The target is a DUF7673 domain-containing protein: MWGDAHSPPVQTNKPRKRSMTAKQDSERAALARLIKIAKGDTGQSRRVADFLLAWWNAGSCGSFDLTSLWALDRAIVEDMTVVFGLIGQAGNYPDQLDPALGPEFAAIIAQWRPALAD

The starting binder is a nanobody: EVQLVESGGGLVQAGGSLRLSCAASGFTFSLSTMDWYRQAPGKQRVVVASIPSDGSTRYSNSVKGRFTISRDNAKNTVYLQMNSLKPEDTAVYYCAALVILGPGTFRYYWGQGTQVTVSS

The two are predicted to dock like this:
């Protein structure tokens, strides 16, 4: 094969397969960073939690005020942009996307939505 | 059926200690977030301590350094060790479990509560 787009396609086209896996890894890494931040105790932690919980269930946990982005570090906004795209494309709740996310979101709910305890 | 049963409450002098226990059944305990709440007479019920499934702990400022939440997943039990008790700690203490029921869905479950009274 005289270049990657060629005929004998011994296509260990590893980078392209890695790029599909790399996209999913990048999305999950961004989500993991946001979850870690949401478990913190700062104003930025609260705003990240608001974002994630609006994905979980906006009806019970509230929606996300977009102007909250103005009070977040740029790196956090970049991760939220990645996860916003993930939410739109996946069409799944967090615990449908990955059952291991259920306990993570339960911790965030308990921390930032204690008034929902009936 | 989910059940949470608190025990260990009672009367204690200021400066003393108590250990509360909450035995849980009817859900996957190791995956839940477990909380202790308290309600003083005439006041809203407020969270005191929380221990998610990963074992990290959080405390209200009023009890930080004096109270310790822990869990034993093999026994399906959460504990609250209360040291250096003050009269303002007098309240009914409730065990609570946040349980994921399905996609985007959760519920809190509550025990019956156990009275803690701290005398001067």
């Amino acid at each position: 094969m005289w270049g990657d787009a060629h005929s004998p396609p011994v296509q260990t086209n590893k980078p392209r397969k890695r790029s599909m896996t790399a996209k999913q890894d990048s999305e999950r890494a961004a989500l993991a960073r946001l979850i870690k931040i949401a478990k913190g105790d700062t104003g930025q932690s609260r705003r990240v939690a608001d974002f994630l919980l609006a994905w979980w269930n906006a009806g019970s946990c509230g929606s996300f005020d977009l102007t909250s982005l103005w009070a977040l570090d740029r790196a956090i906004v970049e991760d939220m942009t990645v996860v916003f795209g993930l939410i739109g494309q996946a069409g799944n709740y967090p615990d449908q996307l990955d059952p291991a996310l259920g306990p993570e979101f339960a911790a965030i709910i308990a921390q930032w939505r204690p008034a929902l305890a009936d | 059926e989910v059940q949470l049963v608190e025990s260990g409450g009672g009367l204690v002098q200021a400066g003393g200690s108590l250990r509360l226990s909450c035995a849980a059944s009817g859900f996957t305990f190791s995956l839940s977030t477990m909380d202790w709440y308290r309600q003083a007479p005439g006041k809203q019920r407020v969270v005191v301590a929380s221990i998610p499934s990963d074992g990290s702990t959080r405390y209200s400022n009023s009890v930080k350094g004096r109270f310790t939440i822990s869990r034993d997943n093999a026994k399906n039990t959460v504990y609250l060790q209360m040291n250096s008790l003050k009269p303002e700690d007098t309240a009914v203490y409730y065990c609570a479990a946040l349980v994921i029921l399905g996609p985007g869905t959760f519920r809190y479950y509550w025990g019956q509560g156990t009275q803690v009274t701290v005398s001067s």

The site is largely helical and offers much nonpolar surface. The nanobody's CDR3 loop covers target W56, Y93, A106, I109 and L116, while CDR1 meets target P103 and CDR2 reaches target K39 and Q111. Numbering is sequential along each chain and follows no antibody scheme.

All structures and changes in binding here are computed, not measured. Each variant is made from the baseline, the best design so far, and all mutations are in the binder.

## Variant 1

Q: Should P52T+D54E go into affinity maturation?

A: No; it is predicted to undermine binding. In CDR2, P52 rests against target A107 and D54 forms a salt bridge with target K39. Glutamate keeps the charge, so its extra length or the loss of proline's rigidity may be responsible, but the variant cannot be placed reliably.

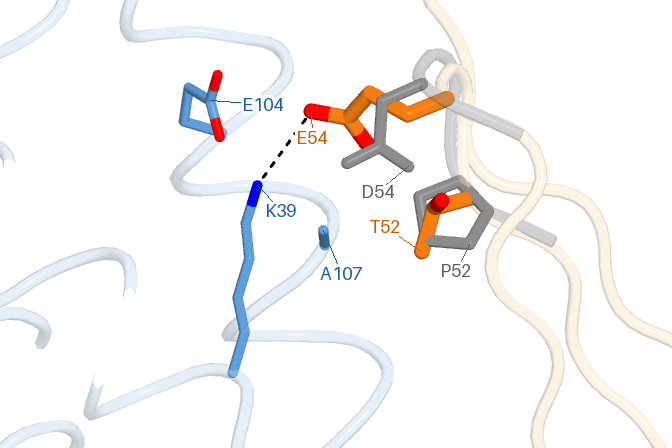
P52T+D54E near target K39, E104 and A107, with old side chains gray, new ones orange and target residues blue. Dashes in these pictures mark polar contacts in a single prediction; the discussion ignores those that don't recur across predictions.

## Variant 2

Q: Before I order L31W+T105G, does it hurt binding?

A: No, it is predicted to help, and it becomes the baseline. In CDR1, W31 keeps leucine's contact with target P103 and adds target P99, plausibly because aromatic faces suit proline rings. Binder position 105 only grazes target W56 before and after, while binder R58 gains a hydrogen bond to target Q111. Neither mutation can be credited alone.

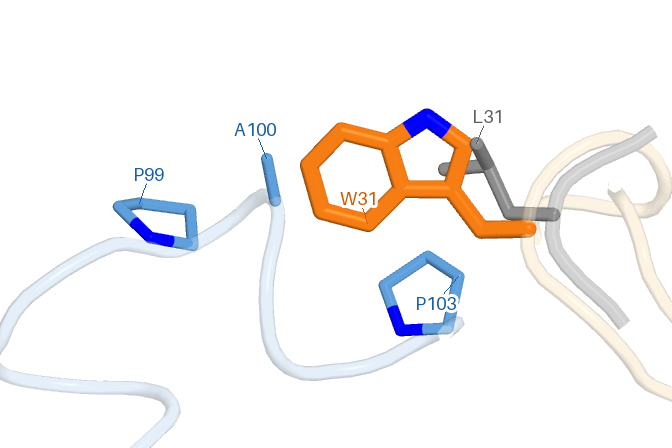
L31W beside target P99, A100 and P103.

## Variant 3

Q: How should T33Y+S53A+I100L rank against the baseline?

A: Above it in predicted binding, so all three carry forward. Y33 retains threonine's contact with target A110 and adds A107. Binder A53 settles against target P103, which serine only brushed. Binder L100 keeps target W56 and G102 but trades A106 for P103. Elsewhere, binder F106 gains target W56 and binder P52 loosens from target A107. Fuller coverage of nonpolar surface may explain the gain.

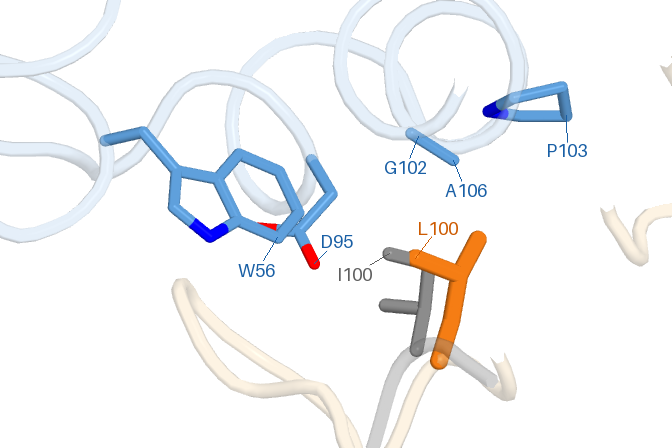
I100L among target W56, G102, P103 and A106.

## Variant 4

Q: How does A53F+F106I compare with the baseline?

A: It probably matches it in predicted binding, and is not kept. F53 adds target E104 to the existing P103 contact, and binder W31 gains target A100. In CDR3, I106 keeps target I109 and gains A106 but loses W56, C61 and L116. Gains and losses may cancel.

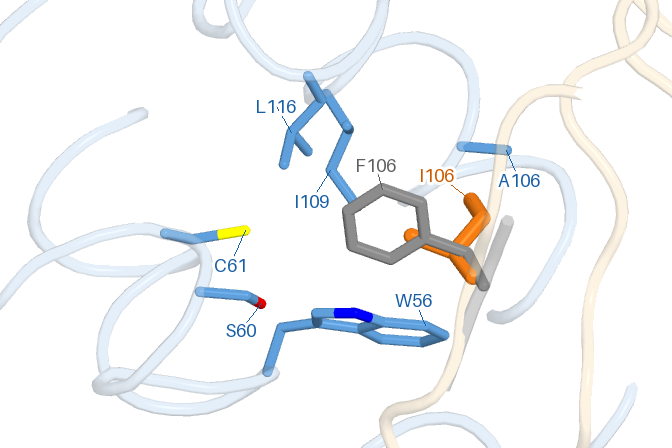
F106I among target W56, C61, A106, I109 and L116.

## Variant 5

Q: Does L100I+G104P belong in affinity maturation?

A: No; predicted binding falls sharply, and no dependable pose emerges. The backbone of binder G104 hydrogen-bonds to target W56, N57 and D95. Proline lacks an amide hydrogen and restricts the backbone, making it a likelier cause than restoring the original isoleucine beside target W56.

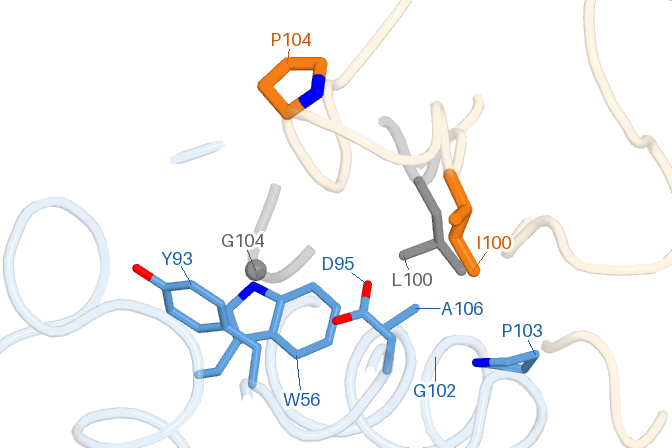
L100I+G104P overlaid on the baseline pose, near target W56, Y93 and D95.

## Variant 6

Q: Before R58T+G102R goes on the order sheet, does binding suffer?

A: Yes, severely in the prediction, which finds no convincing complex. Binder R58 hydrogen-bonds to target Q111 and the K39 backbone, a reach threonine probably cannot match. Binder G102 only skims target D95; arginine could complement that charge, but may crowd or stiffen the loop.

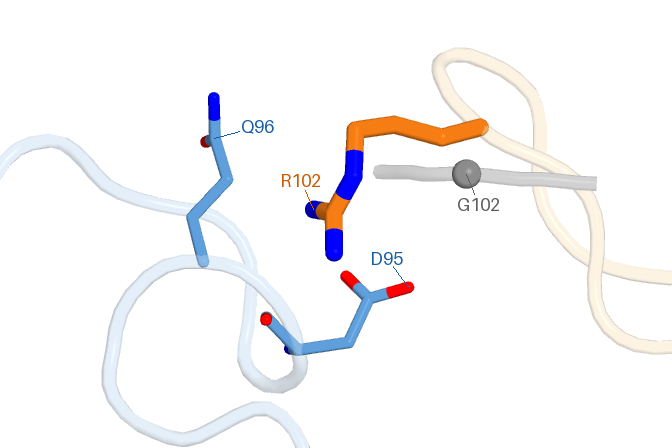
G102R overlaid on the baseline pose, near target D95 and Q96.

## Variant 7

Q: Where should L98V+G102L+Y108T rank against the baseline?

A: Far below it in predicted binding, with its placement uncertain. In CDR3, L98 lies against target A106, I109 and A110, and Y108 against target L116 and A117. Shorter side chains may leave these nonpolar patches uncovered, and replacing glycine near target D95 may strain the loop.

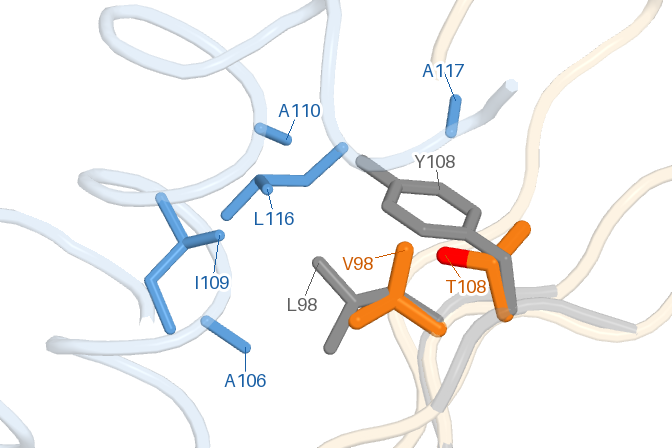
L98V+Y108T overlaid on the baseline pose, near target I109, A110, L116 and A117.

## Variant 8

Q: How does W31N+Y108L perform relative to the baseline?

A: It is predicted to underperform badly and has no reliable pose. The binder gives up aromatic rings over target P99 and P103 and over target L116 and A117. Small, polar asparagine and branched leucine probably cannot replace those broad faces.

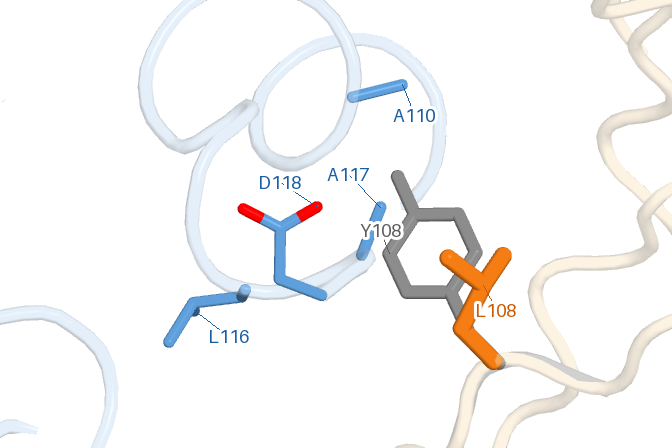
Y108L overlaid on the baseline pose, near target L116 and A117.

## Variant 9

Q: Should R58E+F106W advance to affinity maturation?

A: No; it is expected to weaken binding greatly. Glutamate cannot donate arginine's hydrogen bonds to target K39 and Q111. Tryptophan may be too bulky where binder F106 fits among target W56, C61, I109 and L116. Without a trustworthy pose, both explanations remain tentative.

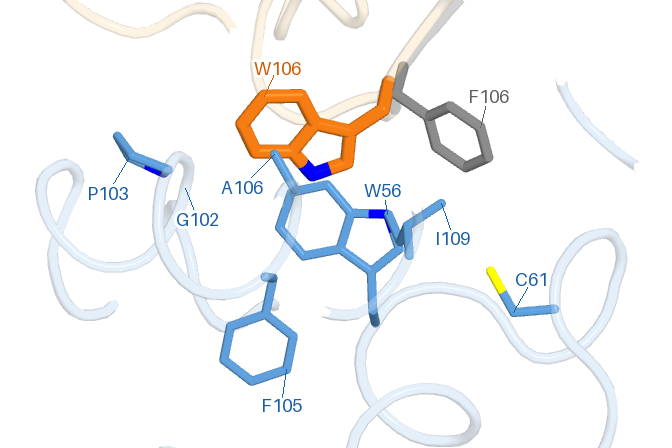
F106W overlaid on the baseline pose, near target W56, C61 and I109.

## Variant 10

Q: If I order R58S+L100F+F106L, does binding suffer?

A: Yes, the predicted loss is large, and the new contacts are unresolved. Serine probably falls short of target K39 and Q111. Exchanging binder L100 and F106, both against target W56, preserves hydrophobicity but may spoil the fit.

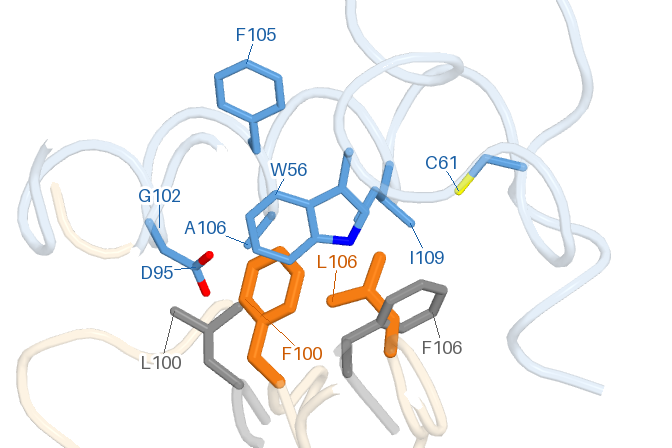
L100F+F106L overlaid on the baseline pose, near target W56, A106 and I109.

## Variant 11

Q: How does G102I+F106M+Y108S rank against the baseline?

A: Far lower in predicted binding, with no settled pose. Flexible methionine replaces the ring beside target W56 and I109, serine offers little to target L116 and A117, and isoleucine constrains the loop near target D95. Any of these could contribute.

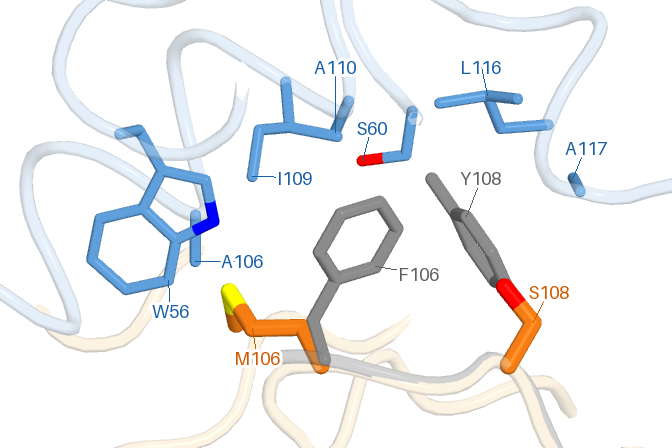
F106M+Y108S overlaid on the baseline pose, near target W56, I109, L116 and A117.

## Variant 12

Q: How does R58T+Y108I affect the binder?

A: Its computed binding falls far short of the baseline, and its placement is unclear. Shortening these side chains may loosen separate parts of the interface together: CDR2 at target K39 and Q111, and CDR3 at target L116 and A117.

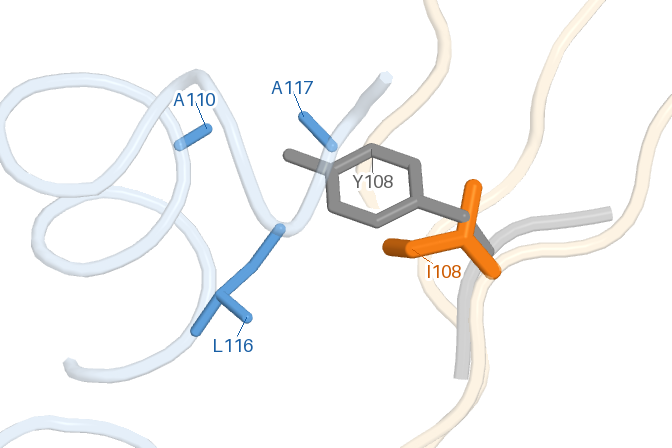
Y108I beside target A110, L116 and A117.

## Variant 13

Q: Should P52A+P103W go into affinity maturation?

A: Yes; it is predicted to boost binding and becomes the baseline. Binder position 52 stays in marginal contact with target A107. In CDR3, W103 meets target Y93 and Q96 as proline did, perhaps over a broader area. Binder L98 loses target A106, and binder G104 loses its hydrogen bond to target D95, so the contacts alone do not explain the gain.

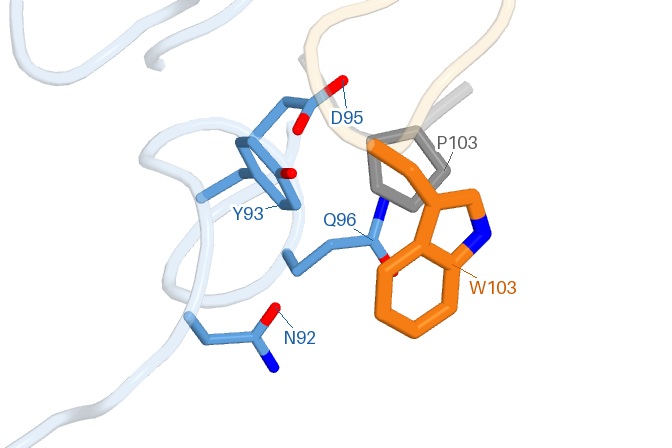
P103W beside target N92, Y93, D95 and Q96.

## Variant 14

Q: Before I order W103P+Y108I, does it hurt binding?

A: Yes, predicted binding suffers heavily. The restored proline still meets target Y93 and Q96, while I108 keeps target A117 but loses L116. Binder L98 and G104 recover their lost contacts, but binder L100 and F106 lose their current contacts with target A106 and S60, respectively. Uncovering target L116 may matter, though the reversion could share the blame.

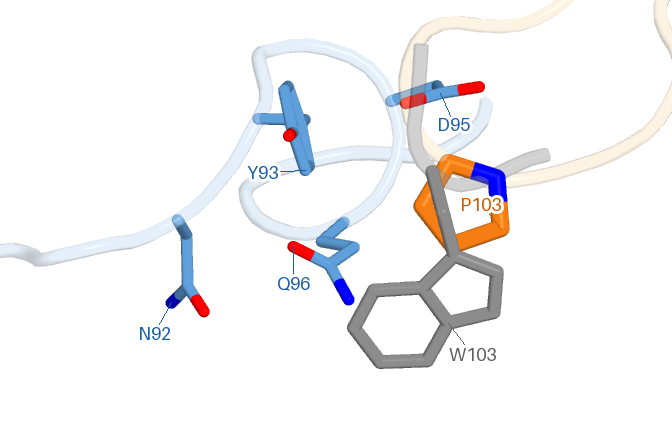
W103P beside target N92, Y93, D95 and Q96.

## Variant 15

Q: Where does L100S+G104E rank against the baseline?

A: Far below it in modelled binding, without a credible pose. Polar serine probably cannot replace leucine against target W56, G102 and A106. Glutamate may disturb the backbone hydrogen bonds from binder G104 to target W56 and N57, and brings negative charge near target D95.

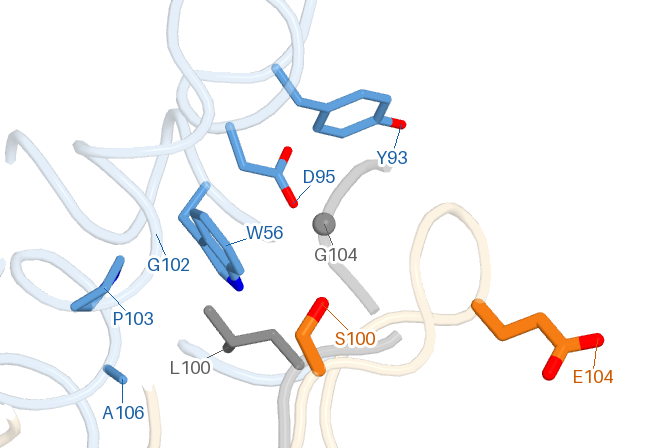
L100S+G104E overlaid on the baseline pose, near target W56, D95, G102 and A106.

## Variant 16

Q: How does Y33D+G104Y compare with the baseline?

A: It is predicted to do far worse, and no firm arrangement emerges. Aspartate puts a charge where binder Y33 covers target A106, A107 and A110, which offer no countercharge. Tyrosine may not fit where binder G104 approaches target W56 and N57.

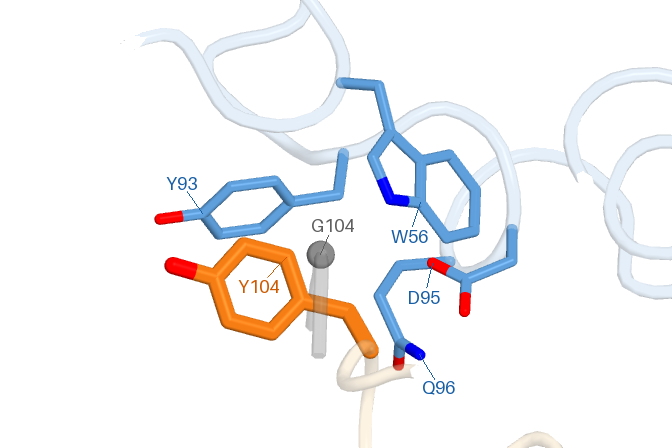
G104Y overlaid on the baseline pose, near target W56, Y93, D95 and Q96.

## What the target wants

The best design carries L31W+T33Y+P52A+S53A+I100L+P103W+T105G and is predicted to bind far better than the start, with moderate confidence in its interface: EVQLVESGGGLVQAGGSLRLSCAASGFTFSWSYMDWYRQAPGKQRVVVASIAADGSTRYSNSVKGRFTISRDNAKNTVYLQMNSLKPEDTAVYYCAALVLLGWGGFRYYWGQGTQVTVSS

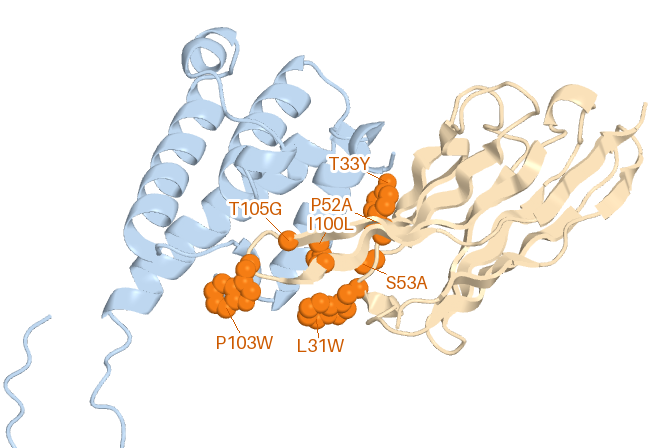
The final complex, with the target pale blue, the binder pale orange and side chains that differ from the start as orange spheres.

The predictions favor broad aromatic and nonpolar contacts. Binder W31 covers target P99 and P103, Y33 covers the target's helical alanines, and W103 meets target Y93 and Q96. Binder L98, L100, F106 and Y108 span the surface from target W56 through I109 to L116. For polar contacts, they favor glycine at binder position 104, whose backbone bonds to target W56 and N57, along with binder D54 opposite target K39. Binder R58 also remains, finally resting against target Q111 without its earlier hydrogen bonds.

The predictions disfavor variants that replace binder G102, G104 or R58, shrink binder Y108, or put small polar or charged residues on the nonpolar patches. Because every variant combines mutations, each preference at a single position remains an inference.